The target is an SRPBCC family protein from Actinomycetota.

Target sequence: MANHSYDIAAESAAPIELVFEVIADAPGWSRWNKTISRAQWDVEGSPTPWGVGAVRALGASVGPLSRERIVEFDAPNHQAYVIVSGPMPIKGYRADVRLTTTANGGTHISWKGSWTTRVPGVSGFLKKMVRGFATGAAREAERLQGEAN

Starting binder sequence: MALVEQFKNYGNGAVEKLLPGNGPLSEERRELFEEKADMYERQIERYKKKIEELKKEKDKEKAAELKKEYQEIVRLGKIYLNKLQDRLKRAK

Predicted starting complex, target first:
Amino acid sequence: MANHSYDIAAESAAPIELVFEVIADAPGWSRWNKTISRAQWDVEGSPTPWGVGAVRALGASVGPLSRERIVEFDAPNHQAYVIVSGPMPIKGYRADVRLTTTANGGTHISWKGSWTTRVPGVSGFLKKMVRGFATGAAREAERLQGEAN
Amino acid sequence: MALVEQFKNYGNGAVEKLLPGNGPLSEERRELFEEKADMYERQIERYKKKIEELKKEKDKEKAAELKKEYQEIVRLGKIYLNKLQDRLKRAK
Repeated sequence: MANHSYDIAAESAAPIELVFEVIADAPGWSRWNKTISRAQWDVEGSPTPWGVGAVRALGASVGPLSRERIVEFDAPNHQAYVIVSGPMPIKGYRADVRLTTTANGGTHISWKGSWTTRVPGVSGFLKKMVRGFATGAAREAERLQGEAN
Repeated sequence: MALVEQFKNYGNGAVEKLLPGNGPLSEERRELFEEKADMYERQIERYKKKIEELKKEKDKEKAAELKKEYQEIVRLGKIYLNKLQDRLKRAK
């Protein structure tokens, strides 16, 4: 078992609350992420239904779903999640998404994850996927902001 | 009051940024607001049930403390639900 991690950053012109909402809205992921066709809440959290304790299920049009439990939720600045079941050959996955406001009123996204695996190539695949999450959420938030204008 | 604070922080965030105005909503924003309204409705009902169940709690001091917290969660949930429902109505 080898320890792996990523530290992915992205920026959005959209305000922090809107970027956080795009990331936190699990069912909406299928609208902006082309690799995700099924996105749903399997378990609602408490007291915030999409907060701590919530389990989101994400997947392509067929095959297994990745099920992730929200374990930290401090809107609009921080969400953390762990994988509770899914197809990836990894153990101990945790990710932390942290947002801060930029000088121009936009958002800096920090997406950090860690896990262990015995399978080569998983690190590169996960980094590529998460970069797509971070940049995709940034662009979707900008698109939603433009619709309000 | 850790539960109340967590609930309050989310309610003050993205929803307030998205509520102003009377114009039409995109499909994505309408779906977002409808989803959140449904989730708030369910959470309000869950906490109302939790309050009712506290009548069976024998530790009266514990029951009073939890009731106060659960009642505040219901109150905030109703405020946020009403804001979402009003925005959805204005967008028609």

All structures and binding outcomes here are computed predictions, not measurements.

Should changing the binder's isoleucine 73 to lysine make it bind worse than the starting baseline? Yes, it is predicted to bind far worse. Ile73 rests against the target's Pro47, and with lysine the binder cannot be placed reliably. A charged side chain probably suits this nonpolar ring poorly.

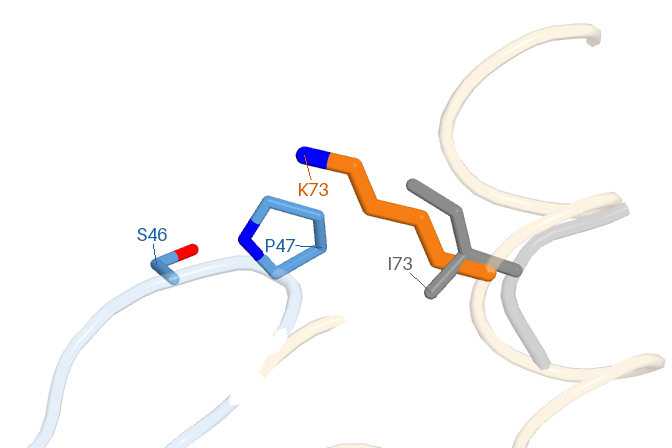
Isoleucine 73 (gray) to lysine (orange), overlaid on the earlier pose, with target Ser46 and Pro47 in blue. These views use one predicted model apiece and draw its polar contacts as dashes; the text goes by what most predictions agree on, which may be fewer bonds.

Does arginine 29 to methionine, with arginine 42 to glutamate, improve binding? No, predicted binding declines. In the baseline, Arg29 hydrogen-bonds to the backbone of target Leu144, and Arg42 forms a salt bridge with target Glu44. The new pose is uncertain; losing the hydrogen bond or bringing two acids together could be responsible.

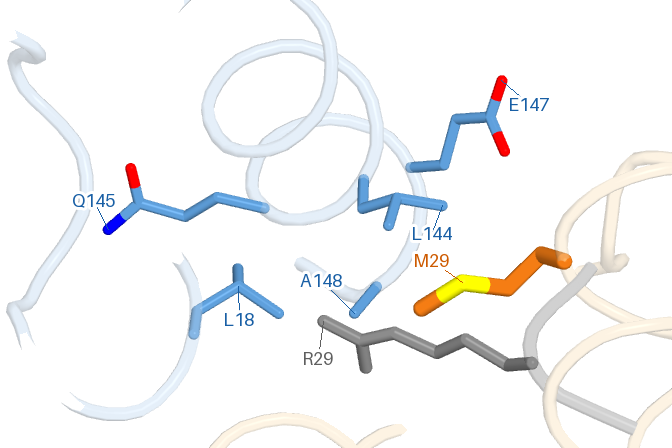
Arginine 29 to methionine, with target Leu144, Gln145, Glu147 and Ala148.

Suppose we change lysine 36 to arginine. What happens to binding? It is predicted to improve, and this design becomes the baseline. Lys36 touches target Trp50 and pairs with target Glu21, while Arg36 keeps only the tryptophan contact in this model. Its flat, charged end may suit the aromatic ring, though the contacts do not clearly explain the gain.

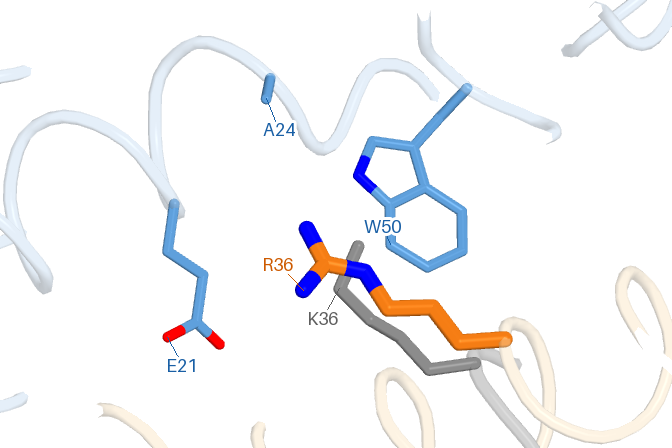
Lysine 36 to arginine, with target Glu21, Ala24 and Trp50.

Should leucine 3 to valine, with arginine 42 to lysine, bind worse than the baseline? Yes, far worse in the prediction. No dependable pose emerges. Both side chains shorten, so position 3 may no longer reach target Pro47, or position 42 may lose its salt bridge to target Glu44.

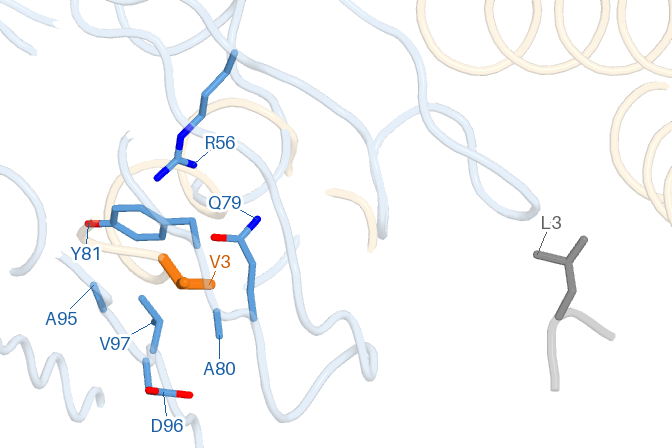
Leucine 3 to valine, overlaid on the earlier pose, with target residues including Arg56, Tyr81 and Asp96.

Is a design combining asparagine 9 to histidine, tyrosine 10 to leucine and leucine 18 to arginine an improvement? No, a large regression is predicted, and its placement is uncertain. In the baseline, Asn9 and Leu18 hardly engage the target, whereas Tyr10 nestles against target Thr48, Trp50 and Phe73. Losing that ring is a plausible cause, though it is not isolated here.

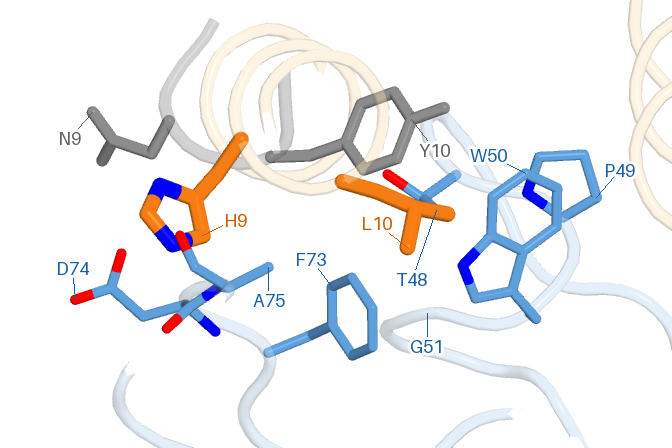
Tyrosine 10 to leucine and asparagine 9 to histidine, overlaid on the earlier pose, with target Thr48, Trp50, Phe73 and Asp74.

What happens if the only substitution is tyrosine 10 to glutamine? Predicted binding weakens sharply. Gln10 hydrogen-bonds to target Thr48 and still touches target Phe73, but loses target Trp50. The new hydrogen bonds apparently cannot replace a broad ring lying among aromatic neighbours.

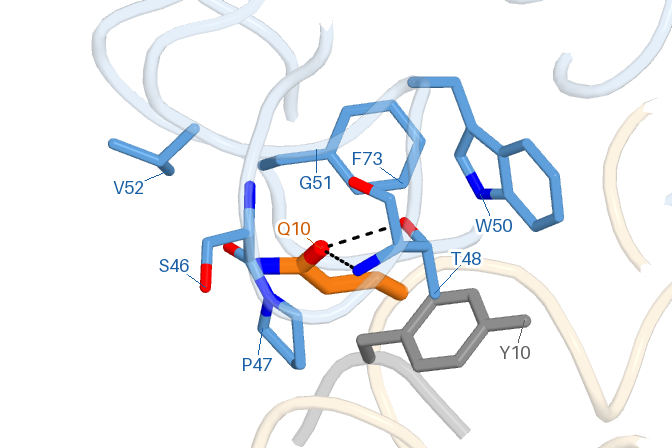
Tyrosine 10 to glutamine, with target Thr48, Trp50 and Phe73.

Should a design with leucine 18 to tyrosine, glutamate 28 to serine and glutamate 35 to arginine bind worse? No, it is predicted to bind far better, and all three substitutions enter the baseline. Glu28 sits near the like-charged target Glu147, whereas Ser28 hydrogen-bonds to target Glu147 and Arg143. Glu35 only grazes the target, whereas Arg35 forms a salt bridge with target Asp25 and lies against target Pro27 and Trp50. Tyr18 makes little contact. Better charge matching probably helps, but no single substitution can take the credit.

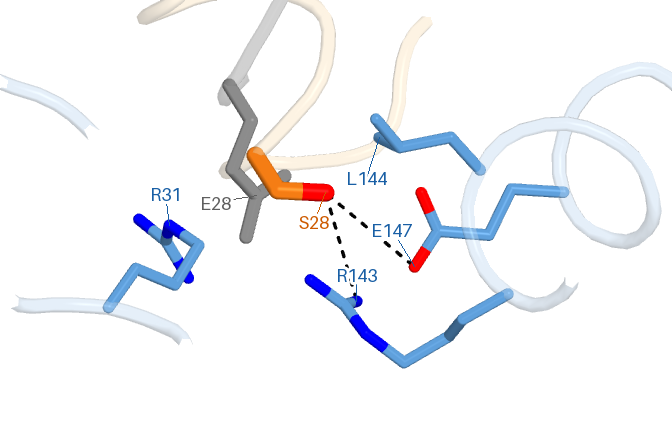
Glutamate 28 to serine, with target Arg31, Arg143, Leu144 and Glu147.

Does combining glutamine 6 to glutamate, phenylalanine 7 to leucine and tyrosine 47 to threonine improve binding? No, predicted binding is about the same, so the baseline stays. Glu6 adds a hydrogen bond to target Thr48, Leu7 keeps the phenylalanine's partners, and Thr47 gives up contacts with target Ser46 and Pro47. Gains and losses may cancel.

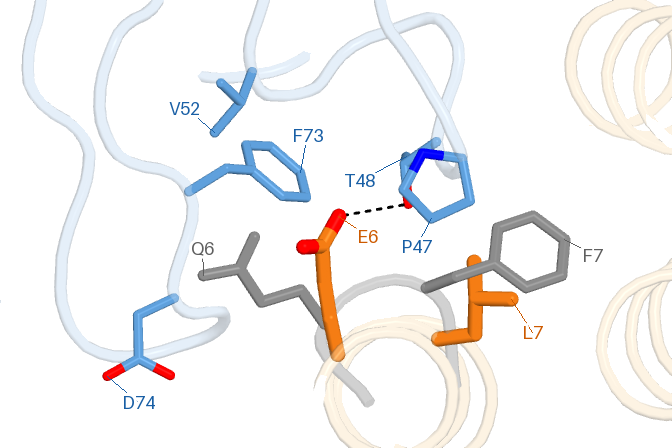
Glutamine 6 to glutamate and phenylalanine 7 to leucine, with target Pro47, Thr48 and Phe73.

Suppose we change leucine 3 to tryptophan. How does binding respond? It is expected to weaken. Leu3 fits against target Pro47 and Val52, while Trp3 finds no lasting contact. The double ring may be too bulky for that spot.

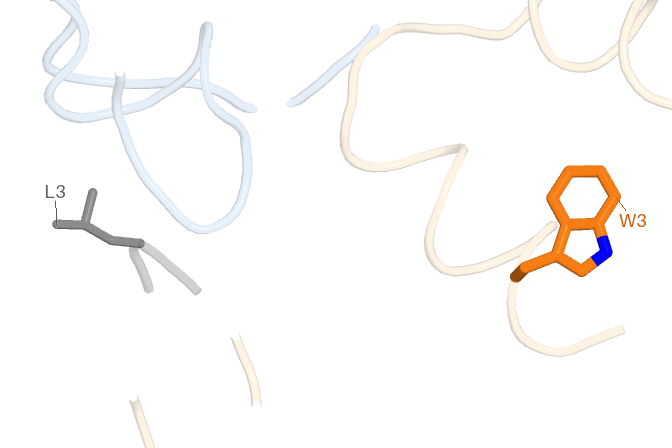
Leucine 3 to tryptophan, with the old binder overlaid on the new pose and no target residue near enough to draw.

Should phenylalanine 7 to leucine, with leucine 19 to valine, bind worse than the baseline? Yes, it is predicted to bind worse. Leu7 still meets target Pro47 and Thr48, and neither side chain at the binder's loop position 19 holds a steady target contact. The contacts at these positions leave the decline unexplained.

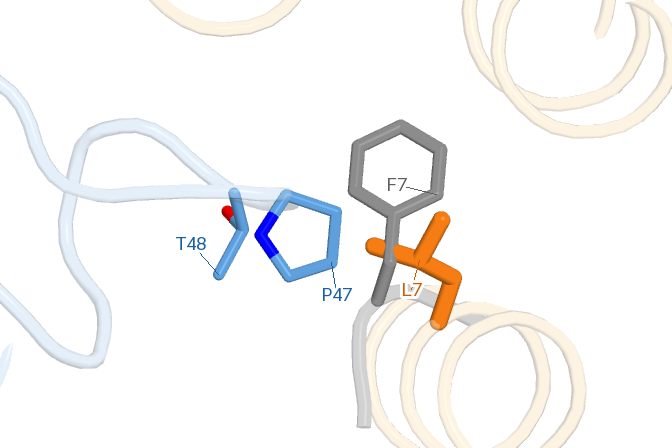
Phenylalanine 7 to leucine, with target Pro47 and Thr48.

Is methionine 39 to isoleucine an improvement? No, it is a large predicted regression. Both side chains touch target Pro49 and Trp50, but the binder's Leu3, Gln6 and Phe7 each lose a partner. Isoleucine branches close to the backbone and may seat the binder differently from flexible methionine.

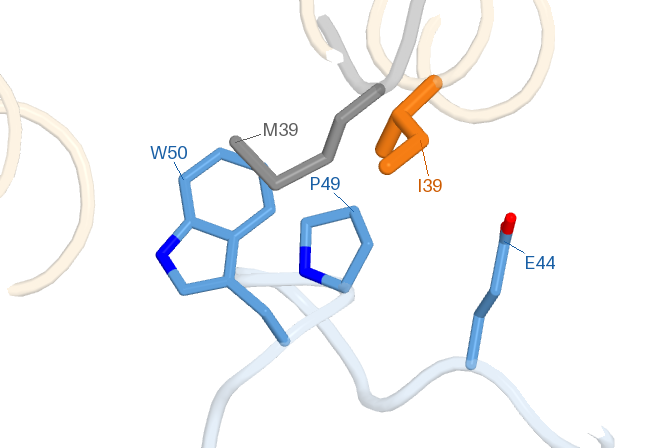
Methionine 39 to isoleucine, with target Glu44, Pro49 and Trp50.

What follows from changing arginine 36 to leucine, methionine 39 to leucine and arginine 46 to lysine? Modelled binding falls steeply. In this baseline, Arg36 and Arg46 form salt bridges with target Glu21 and Glu44 respectively. Both bridges vanish, as Leu36 touches target Trp50 and Lys46 hydrogen-bonds to target Ser46. Leu39 keeps the methionine's partners, but its shape could matter as well as the lost charge pairs.

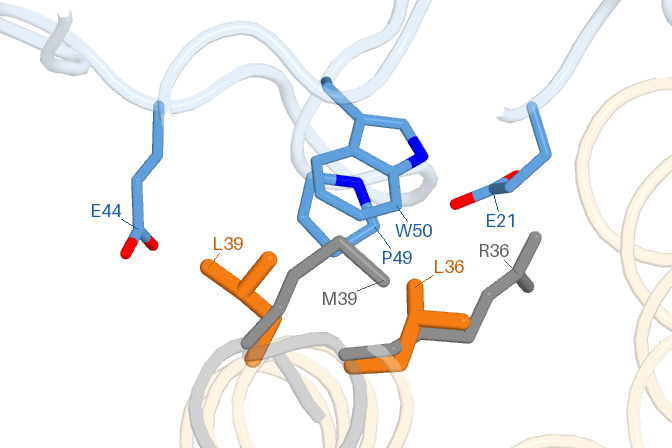
Methionine 39 to leucine and arginine 36 to leucine, with target Glu21, Glu44, Pro49 and Trp50.

Should leucine 32 to glutamine weaken binding? Yes, greatly, according to the prediction. Leu32 lies against target Glu21 and Asp25; Gln32 hydrogen-bonds to the aspartate but leaves the glutamate. Even acidic residues offer carbon atoms to pack against, and leucine may cover these better than a polar amide does.

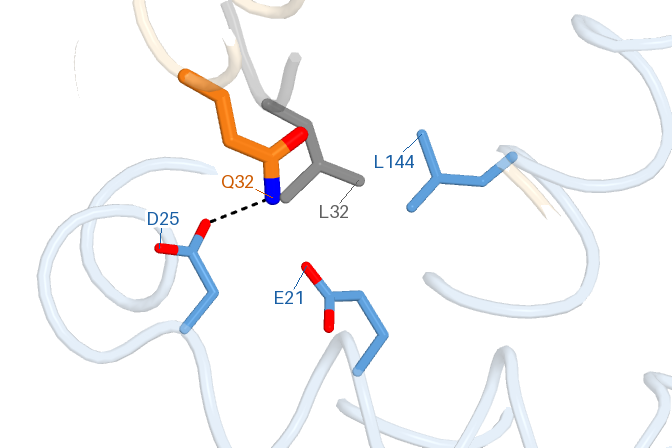
Leucine 32 to glutamine, with target Glu21, Asp25 and Leu144.

Does methionine 39 to isoleucine, with glutamine 43 to phenylalanine, improve on the baseline? No, predicted binding is far worse. Gln43 touches target Pro49, and Phe43 spreads onto target Pro47 and Thr48 too, while Ile39 loses target Pro49. Isoleucine alone already fares badly, so phenylalanine need not be at fault, but it brings no rescue.

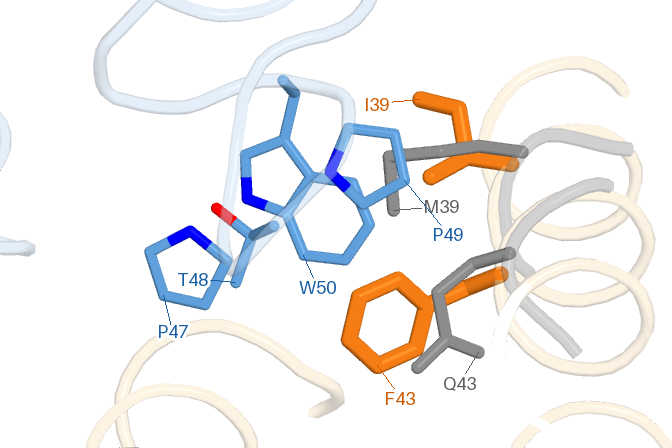
Glutamine 43 to phenylalanine and methionine 39 to isoleucine, with target Pro47, Thr48, Pro49 and Trp50.

Suppose we change glutamine 43 to valine. What happens? Little change is predicted, and the baseline stays. Valine rests on target Pro49 as glutamine does, suggesting that this contact does not need the amide.

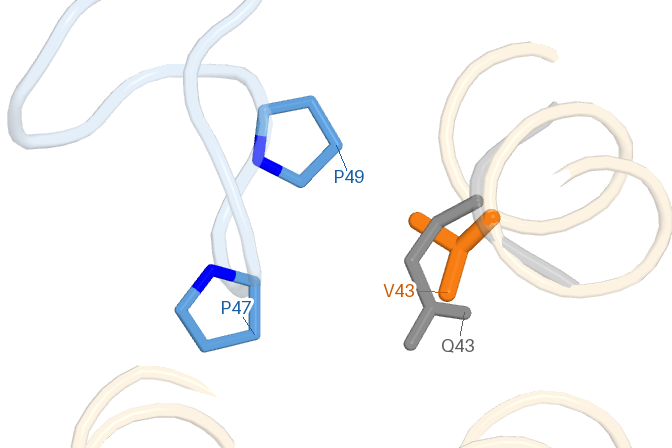
Glutamine 43 to valine, with target Pro47 and Pro49.

Should leucine 3 to phenylalanine, with glutamate 31 to lysine, bind worse? Yes, computed binding is weaker. Phe3 keeps target Pro47 but loses target Val52, and Lys31 gives up the glutamate's salt bridge to target Arg31. Either the added bulk or the reversed charge could account for it.

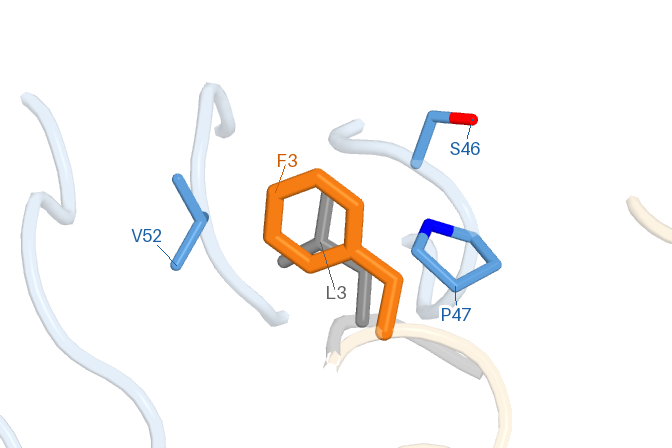
Leucine 3 to phenylalanine, with target Ser46, Pro47 and Val52.

Is tyrosine 18 to leucine, with arginine 46 to valine, an improvement? Yes, binding is predicted to improve, and both substitutions are kept. Tyr18 only brushes target Glu17 and Leu18, whereas the restored leucine settles against both and against target Glu21. Val46 loses the arginine's salt bridge to target Glu44 and its hydrogen bond to the backbone of target Gly45. Closer packing may outweigh those losses, though the two effects are not separated.

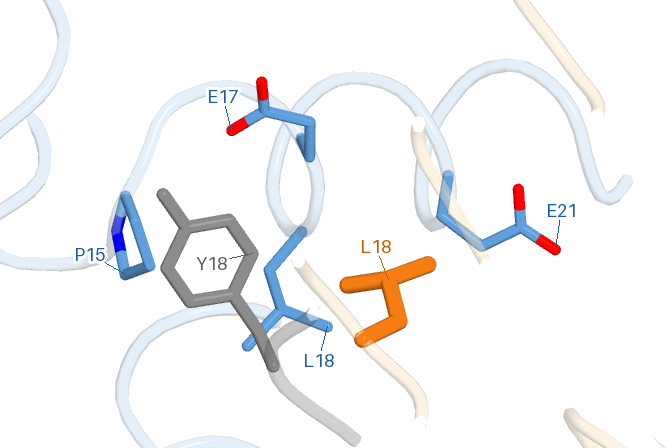
Tyrosine 18 to leucine, with target Pro15, Glu17, Leu18 and Glu21.

This design is the best overall and is predicted to bind far better than the start. Its net substitutions are glutamate 28 to serine, glutamate 35 to arginine, lysine 36 to arginine and arginine 46 to valine.

Final binder sequence: MALVEQFKNYGNGAVEKLLPGNGPLSESRRELFERRADMYERQIEVYKKKIEELKKEKDKEKAAELKKEYQEIVRLGKIYLNKLQDRLKRAK

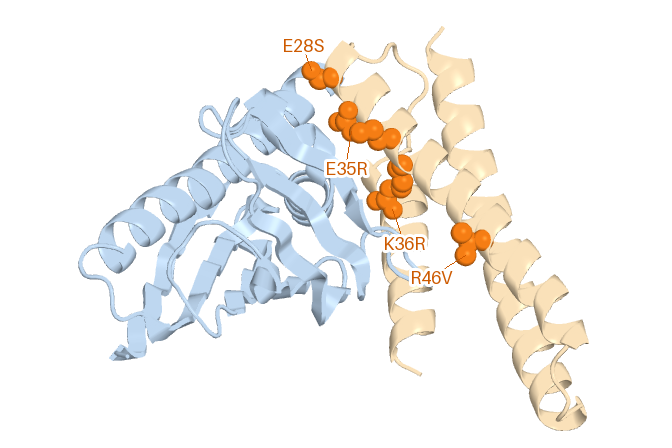
The final complex, with the target pale blue, the binder pale orange and side chains that differ from the start as orange spheres.

The predictions favor a binder that covers the target's loop from Pro47 to Val52 with well-fitted, largely nonpolar side chains: aromatic Tyr10, flexible Met39, and aliphatic Leu3 and Ile73, with Phe7 alongside. Along the target's acidic stretch from Glu17 to Asp25, they favor leucines at binder positions 18 and 32 and arginines at 35 and 36. The best design also has small, neutral Ser28, retains Glu31, and pairs Arg42 with target Glu44. Binder position 43 accepts valine, and the salt bridge from position 46 appears dispensable.

The predictions argue against lysine at binder position 73, glutamine at 10 or 32, isoleucine at 39 and large rings at 3. Less directly, they also argue against acids facing the target's acids. On this surface, a new hydrogen bond is not expected to repay the loss of well-fitted packing.